Interviewer: What surface does the binder cover on this target, the 6,7-dimethyl-8-ribityllumazine synthase from Verrucomicrobiota?

Designer: A mostly helical face and its adjoining loops, with a hydrophobic middle and charged edges. The 88-residue minibinder lays its second and third helices across it. Every structure and binding outcome here comes from computation, not experiment.

Interviewer: The target sequence is: MSRLSPEPSNIDGSDFRVAIVAARYNQIYVDGLLFGVQAALAKAGVLEEKIIIERVPGSNELPIAARLMAGKADFDAIVALGVIIAGGTKHFELVADSSNIGLQQVALELGIPVVNGVIVGDNEDLVKERCVGRIPKGAEFGQCALEMAQLRRDYR

The starting binder, our first template, is: SEIDFDDLSIDDQEEEVEEGLDELDELIEERKEEGNEEADEYALLANAIRDMLADFKDEVDDDDEDQKRQFFKIAAKPVKKLKDKIEQ

Co-folded model of the target and the binder:
């Protein structure tokens, strides 16, 4: 297999600039995702000073924060992190849908990959497993950011 | 004066992160014995950091000093943040 394929383990991220916007709601779980993203970026060589992090109140604020960050610097990828735990009503689904649509809109309008790292769980136990469990999703979001950042550079 | 984390040797940076995690384990156990309801959540995050540190050490090229320093720098931050939160 050619080593020229854009796989995260083969990506040299030493020249990447990555934005992370992370919700404060459900902070311990979001912090688990955040560390996982940073760990994956560091493994690819992304410098700590090239990882720009902003905290926002909740998942509804992620799209506008991503848009604002992109107005201040040229990012190779943006990672949006949030945690929504079901409360027994359709409200959590509406918040998740609004955030997802907003994040996609930002990505397409700006031509910058936006990784949707908003975890939606039916209960707290499912969220724990994904955010701070043995194989946390944060690392997967970081790997996605690296691959998409490389893809964007390949087509510039 | 206090030696800056970035000026430590790589072995000392690693040791600082690992000692911080050990201190977290002790602080969390004390909070559990005191009946602190947040202690289980603190333990989950501390364990996640420890697990990812172990995975990194299994995967990193021993000779890649720059990658090691960046990872330990990134890991030290959540360890310190959580310690500060528990001690408040």
């Amino acid at each position: 297999m050619s080593r020229l394929s854009p796989e995260p383990s083969n990506i040299d991220g030493s020249d990447f600039r990555v934005a992370i916007v992370a919700a404060r709601y459900n902070q311990i779980y979001v912090d688990g995702l955040l560390f996982g993203v940073q760990a994956a970026l560091a493994k690819a060589g992304v410098l700590e000073e090239k990882i720009i992090i902003e905290r926002v109140p909740g998942s509804n604020e992620l799209p506008i924060a991503a848009r604002l960050m992109a107005g201040k610097a040229d990012f190779d990828a943006i990672v949006a992190l949030g945690v929504i735990i079901a409360g027994g009503t359709k409200h959590f689904e509406l918040v998740a849908d609004s955030s997802n649509i907003g994040l996609q809109q930002v990505a397409l309008e700006l031509g910058i990959p936006v990784v949707n790292g908003v975890i939606v769980g039916d209960n707290e136990d499912l969220v724990k497993e994904r955010c701070v469990g043995r194989i946390p999703k944060g690392a997967e979001f970081g790997q996605c950011a690296l691959e998409m950042a490389q893809l964007r550079r390949d087509y510039r | 004066s206090e030696i800056d984390f970035d000026d430590l040797s790589i072995d000392d940076q690693e040791e600082e992160v690992e000692e911080g995690l050990d201190e977290l384990d002790e602080l969390i156990e004390e909070r559990k014995e005191e009946g602190n309801e947040e202690a289980d959540e603190y333990a989950l995050l501390a364990n996640a950091i420890r697990d990812m540190l172990a995975d990194f050490k299994d995967e990193v090229d021993d000779d890649d000093e720059d990658q090691k320093r960046q990872f330990f720098k990134i890991a030290a931050k959540p360890v310190k943040k959580l310690k500060d939160k528990i001690e408040q």

Binder L44, in helix 2, rests against target K128 and V132. Will the target be bound less tightly after L44→F?

Designer: Yes, much less tightly, by the prediction. Phenylalanine meets the same residues, while binder I74 loses touch with target F35. The ring may be too bulky here. The template stays.

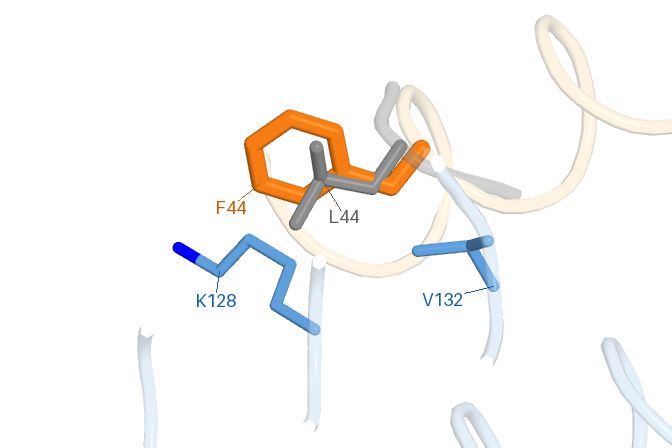
L44→F beside target K128 and V132, with the old side chain gray, the new one orange and target residues blue. These views use one predicted model apiece and draw its polar contacts as dashes; the text follows the consensus of the predictions, so the two can differ.

Interviewer: Take that leucine against K128 and V132 again. Is the L44→I variant worth synthesizing for tighter binding?

Designer: No, it is predicted to bind far worse. Isoleucine keeps both partners, so the contacts don't explain the drop. Branching close to the backbone may suit this helical site less well than leucine's shape.

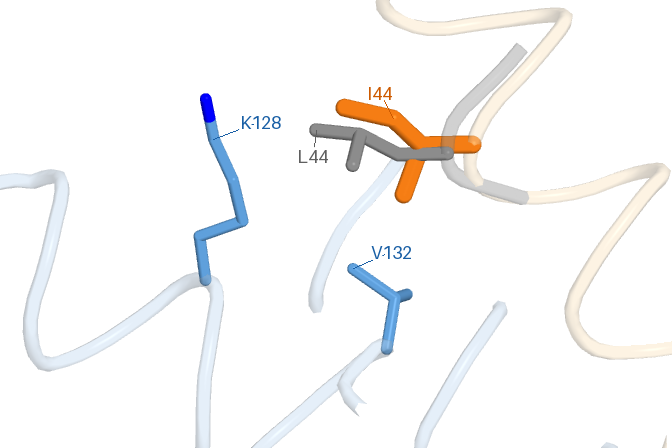
L44→I with target K128 and V132.

Interviewer: Binder Q70, in helix 3, touches target L47 and hydrogen-bonds to the backbone of E48. I'm thinking about Q70→M. Worth it?

Designer: Not for binding; no real change is expected, so glutamine stays. Methionine lies against target A42, V46, L47 and E48, but the hydrogen bond goes, and binder I74 and P78 lose some packing. Gains and losses plausibly cancel.

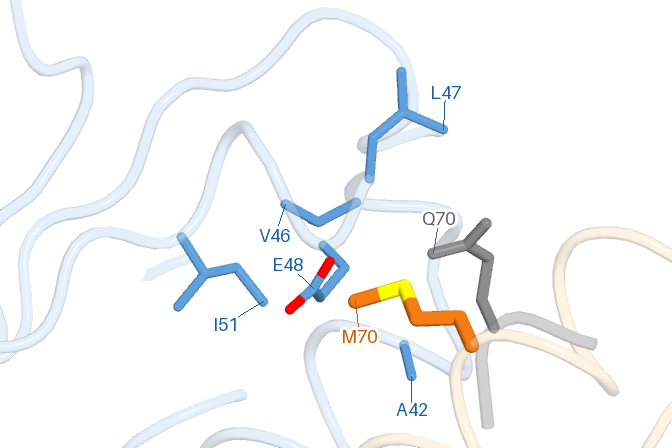
Q70→M among target A42, V46, L47, E48 and I51.

Interviewer: Binder F56, in helix 2, leans on target K43. Is F56→E an improvement or a regression over the template?

Designer: A large predicted regression. Glutamate still touches K43 but forms no salt bridge, and binder A48, Q67 and F71 lose packing, despite gains elsewhere. This position probably needs to cover the lysine's hydrocarbon stem more than to match its charge.

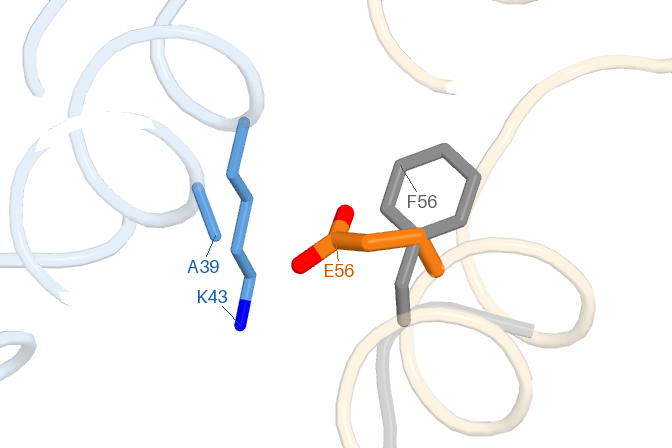
F56→E near target A39 and K43.

Interviewer: Binder F71, in helix 3, sits on target A39. Say we engineer in F71→Q. Gain, loss, or no real change?

Designer: A large computed loss. Glutamine hydrogen-bonds to the backbone of A39, but that seems a poor exchange for a broad nonpolar ring covering a small residue.

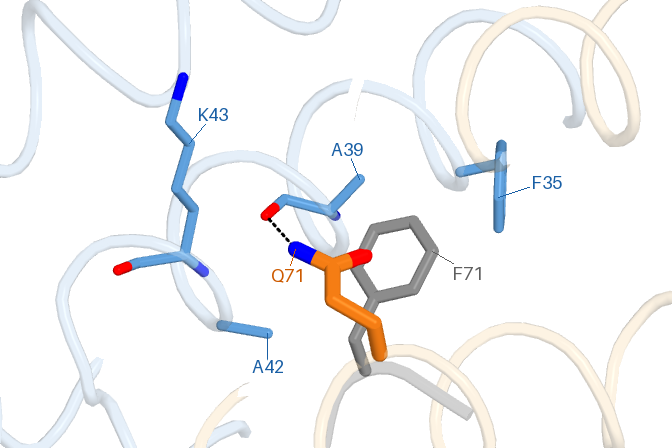
F71→Q with target F35, A39, A42 and K43.

Interviewer: Binder L45, in helix 2, contacts target I28 and D31. Will L45→P loosen binding?

Designer: Yes, the predicted hold is far weaker. Proline leaves those residues and touches target V132 instead. It also lacks the backbone hydrogen that a helix relies on, so it may distort helix 2.

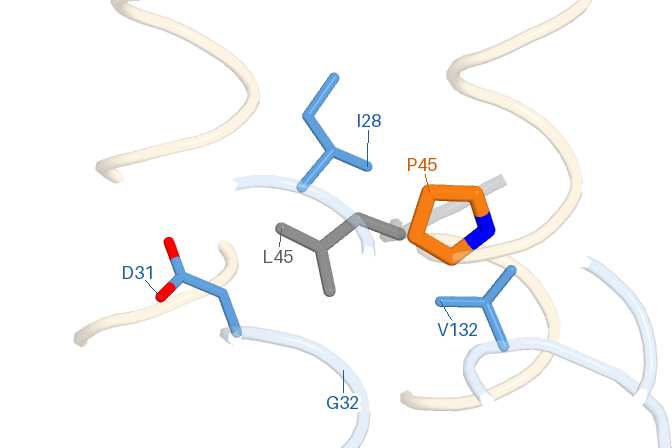
L45→P near target I28, D31, G32 and V132.

Interviewer: Earlier in that helix, binder E41 touches target I28 and lies near the like-charged E124. Is E41→P worth making for a tighter binder?

Designer: No, it is expected to bind worse. Proline touches target I28 and Y29 and removes the repulsion, but binder A48 and I74 lose contacts. The backbone constraint may outweigh any electrostatic relief. The starting design remains the template.

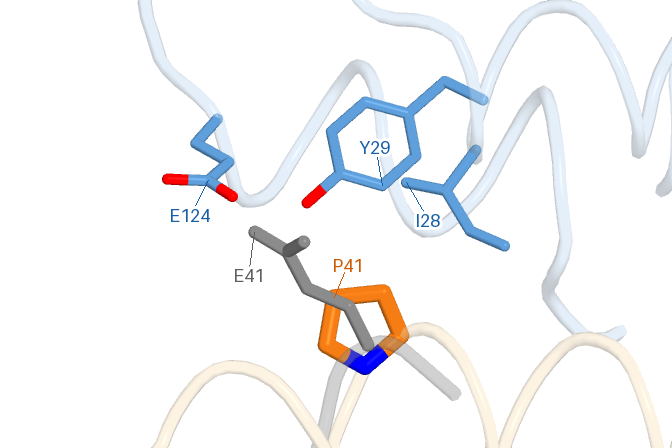
E41→P beside target I28, Y29 and E124.

Interviewer: Back to binder L45, against target I28 and D31. How about L45→F? Worth it?

Designer: Probably, yes. A gain in binding is predicted. The ring gives up I28 but spans target D31, G32, F35 and V132. Glycine has no side chain, so G32 likely leaves a hollow that the ring can fill. Binder E41 also gains a hydrogen bond to target Y29, though A48, M52 and I74 each lose some packing. This mutation enters the template.

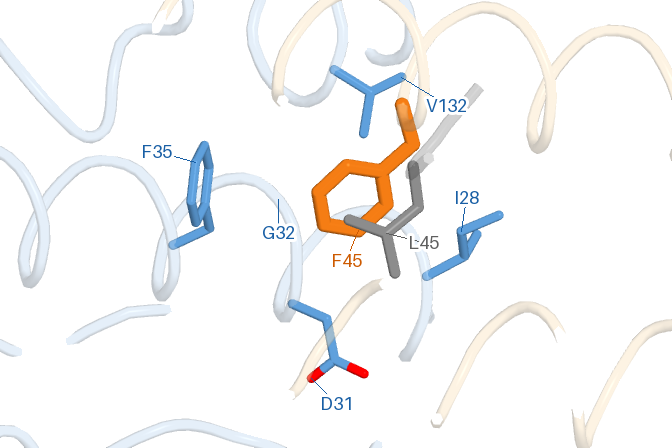
L45→F among target I28, D31, G32, F35 and V132.

Interviewer: One helical turn along, binder A48 only grazes target F35, V132 and G133. Does A48→M improve on the new template or set it back?

Designer: It improves on it, as modelled. Methionine reaches target G32, V132 and P136. Its long, flexible, nonpolar side chain probably fills space that alanine leaves empty, next to binder F45. The template now carries both F45 and M48.

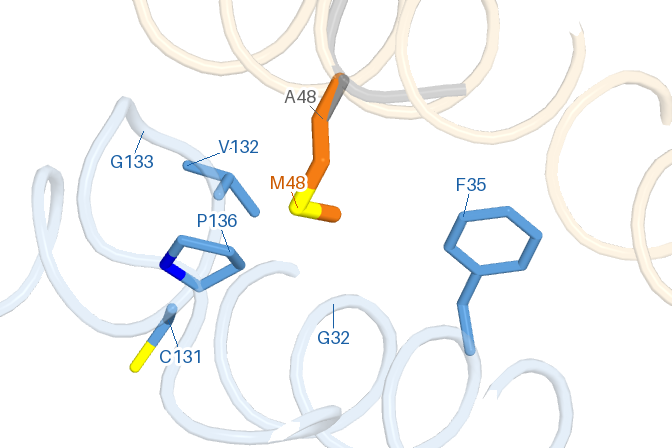
A48→M with target G32, F35, V132, G133 and P136.

Interviewer: Binder M52, also in helix 2, lies over target F35 and G36. Suppose we introduce M52→F. Does binding rise, fall or hold?

Designer: It holds, in the prediction. Phenylalanine keeps F35 and trades G36 for A39, while binder F71 shifts from target A39 to A42. That looks like redistributed packing with little net benefit, and the template keeps methionine.

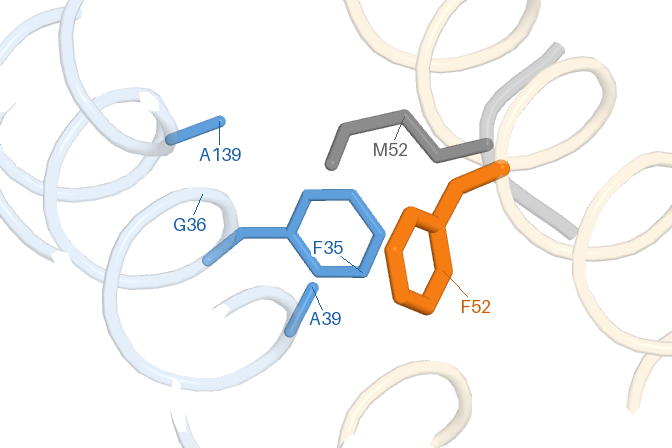
M52→F near target F35, G36, A39 and A139.

Interviewer: Binder E41 now hydrogen-bonds to target Y29 and touches K128, still close to E124. Will the target be held less tightly after E41→R?

Designer: No, about equally tightly, as computed. Arginine forms a salt bridge with E124 and rests on target I28 and Y29, but gives up the hydrogen bond and the K128 contact. With target charges of both signs nearby, reversing this one may simply swap one advantage for another. E41 stays.

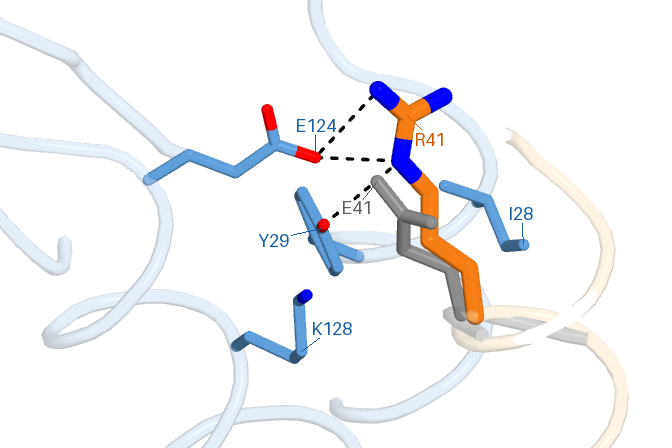
E41→R among target I28, Y29, E124 and K128.

Interviewer: Binder E59, late in helix 2, forms a salt bridge with target K43. Is E59→D worth synthesizing if I want tighter binding?

Designer: Probably not; predicted binding looks unchanged. Aspartate preserves the bridge and sits against the lysine, which is presumably flexible enough to meet either acid. The template keeps E59.

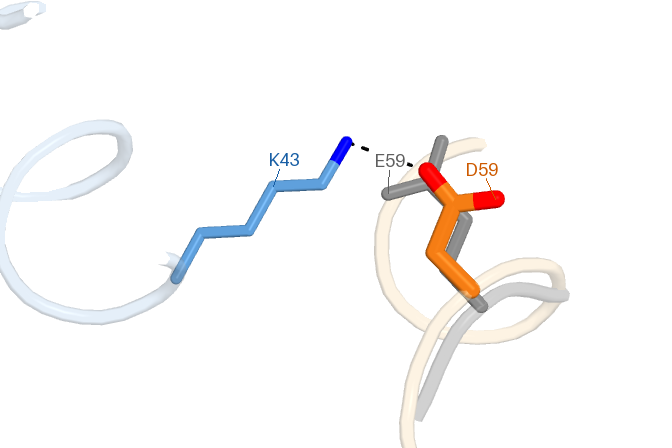
E59→D beside target K43.

Interviewer: In the current template, binder Q70 touches target A42 and E48 and hydrogen-bonds to the backbone of V46. I'm considering Q70→S. Worth it?

Designer: Probably, yes; tighter binding is predicted. Serine hydrogen-bonds to the backbone of target E48 and nestles against L47 and E48. Binder F71 gains contact with target A42, while binder I74 meets E48 and K77 forms a salt bridge with it. A short polar side chain may let helix 3 settle closer while keeping a backbone bond. S70 joins the template.

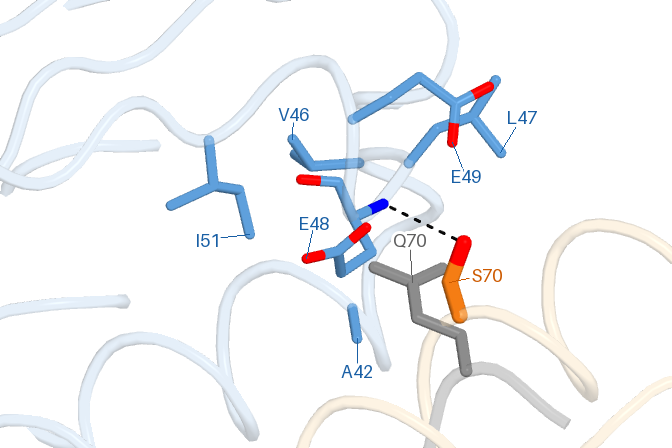
Q70→S with target A42, V46, L47, E48, E49 and I51.

Interviewer: Binder D40, in helix 2, has no consistent contact with the target. Is D40→E an improvement or a regression?

Designer: Neither; it is predicted to perform on par. The longer acid reaches target K128 and forms a salt bridge, but at the edge of an interface, competition from water may leave such a pair worth little. D40 stays.

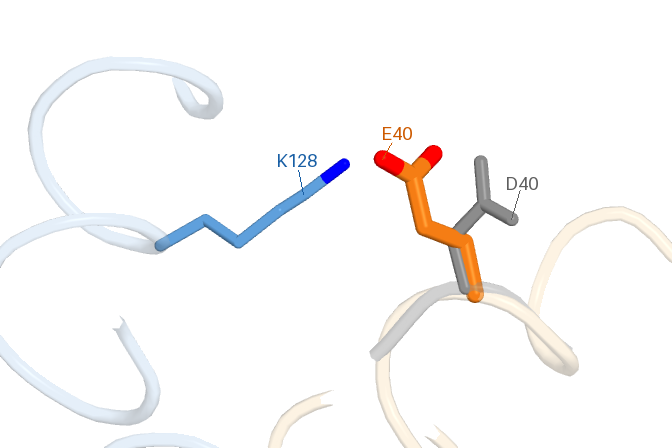
D40→E beside target K128.

Interviewer: Binder K77, in helix 3, pairs with the charge of target E48. Say we put in K77→R. Gain, loss, or no real change?

Designer: No real change is expected. Arginine retains the salt bridge and adds some packing against E48. Either positive side chain seems to serve, so lysine remains.

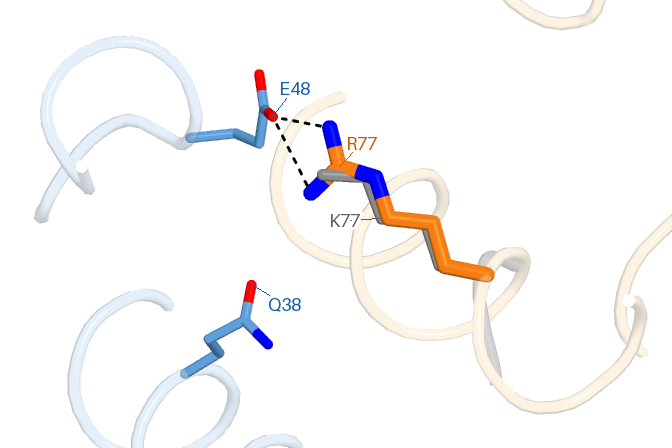
K77→R near target Q38 and E48.

Interviewer: Binder F56 still lies against target K43. Will binding be weaker after F56→A?

Designer: Yes, it is predicted to weaken. Alanine makes no lasting target contact. Binder F71 moves from target A39 to K43, and binder K73 loses its salt bridge with target E48. Together with the glutamate trial, this suggests that nonpolar bulk matters here. F56 stays.

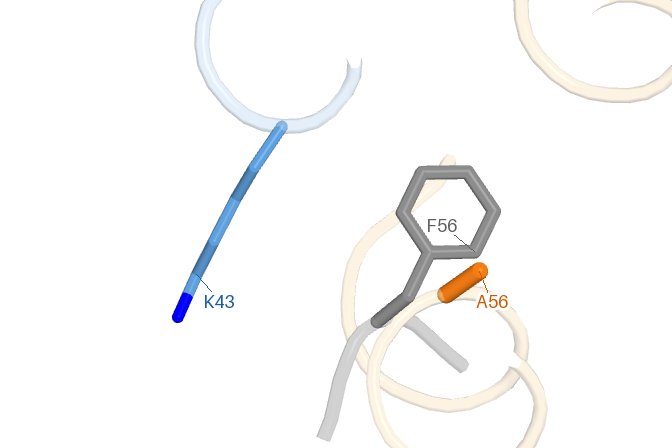
F56→A beside target K43.

Interviewer: Which design comes out best overall?

Designer: The one carrying L45→F, A48→M and Q70→S. It is predicted to bind far better than the start, with a confidently modelled interface. Its sequence is: SEIDFDDLSIDDQEEEVEEGLDELDELIEERKEEGNEEADEYALFANMIRDMLADFKDEVDDDDEDQKRSFFKIAAKPVKKLKDKIEQ

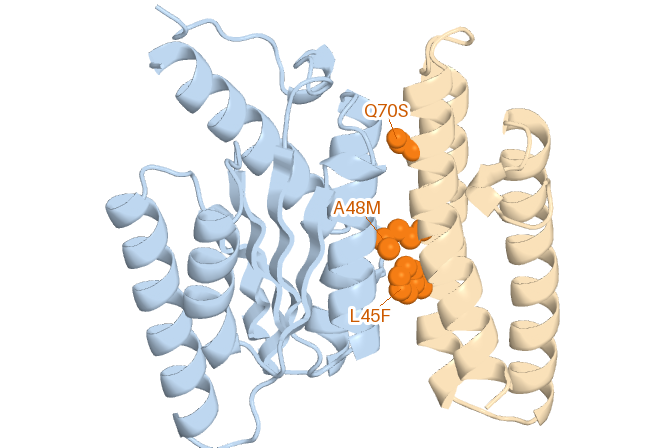
The whole final complex, with the target pale blue, the binder pale orange and the side chains changed by L45→F, A48→M and Q70→S as orange spheres.

Interviewer: So what does this target want from a binder?

Designer: The predictions favor a well-filled nonpolar center. On helix 2, that means an aromatic ring at 45 and a long hydrophobic side chain at 48 over target G32 and V132, with leucine at 44 against K128 and V132. Binder I49, M52, I74 and P78 surround target F35, though of these only 52 is varied, and it accepts phenylalanine too. Phenylalanines at binder 56 and 71 cover target K43, A39 and A42.

At the edge, they favor a small hydrogen-bonding residue at binder 70, facing the backbone of target E48. An acid at binder 59 pairs with target K43, and a base at 77 with E48, but exchanging similar charges or adding salt bridges brings no predicted gain. They argue against proline at binder 41 or 45, phenylalanine or isoleucine at 44, polar replacements for the rings at 56 and 71, and trimming 56 to alanine.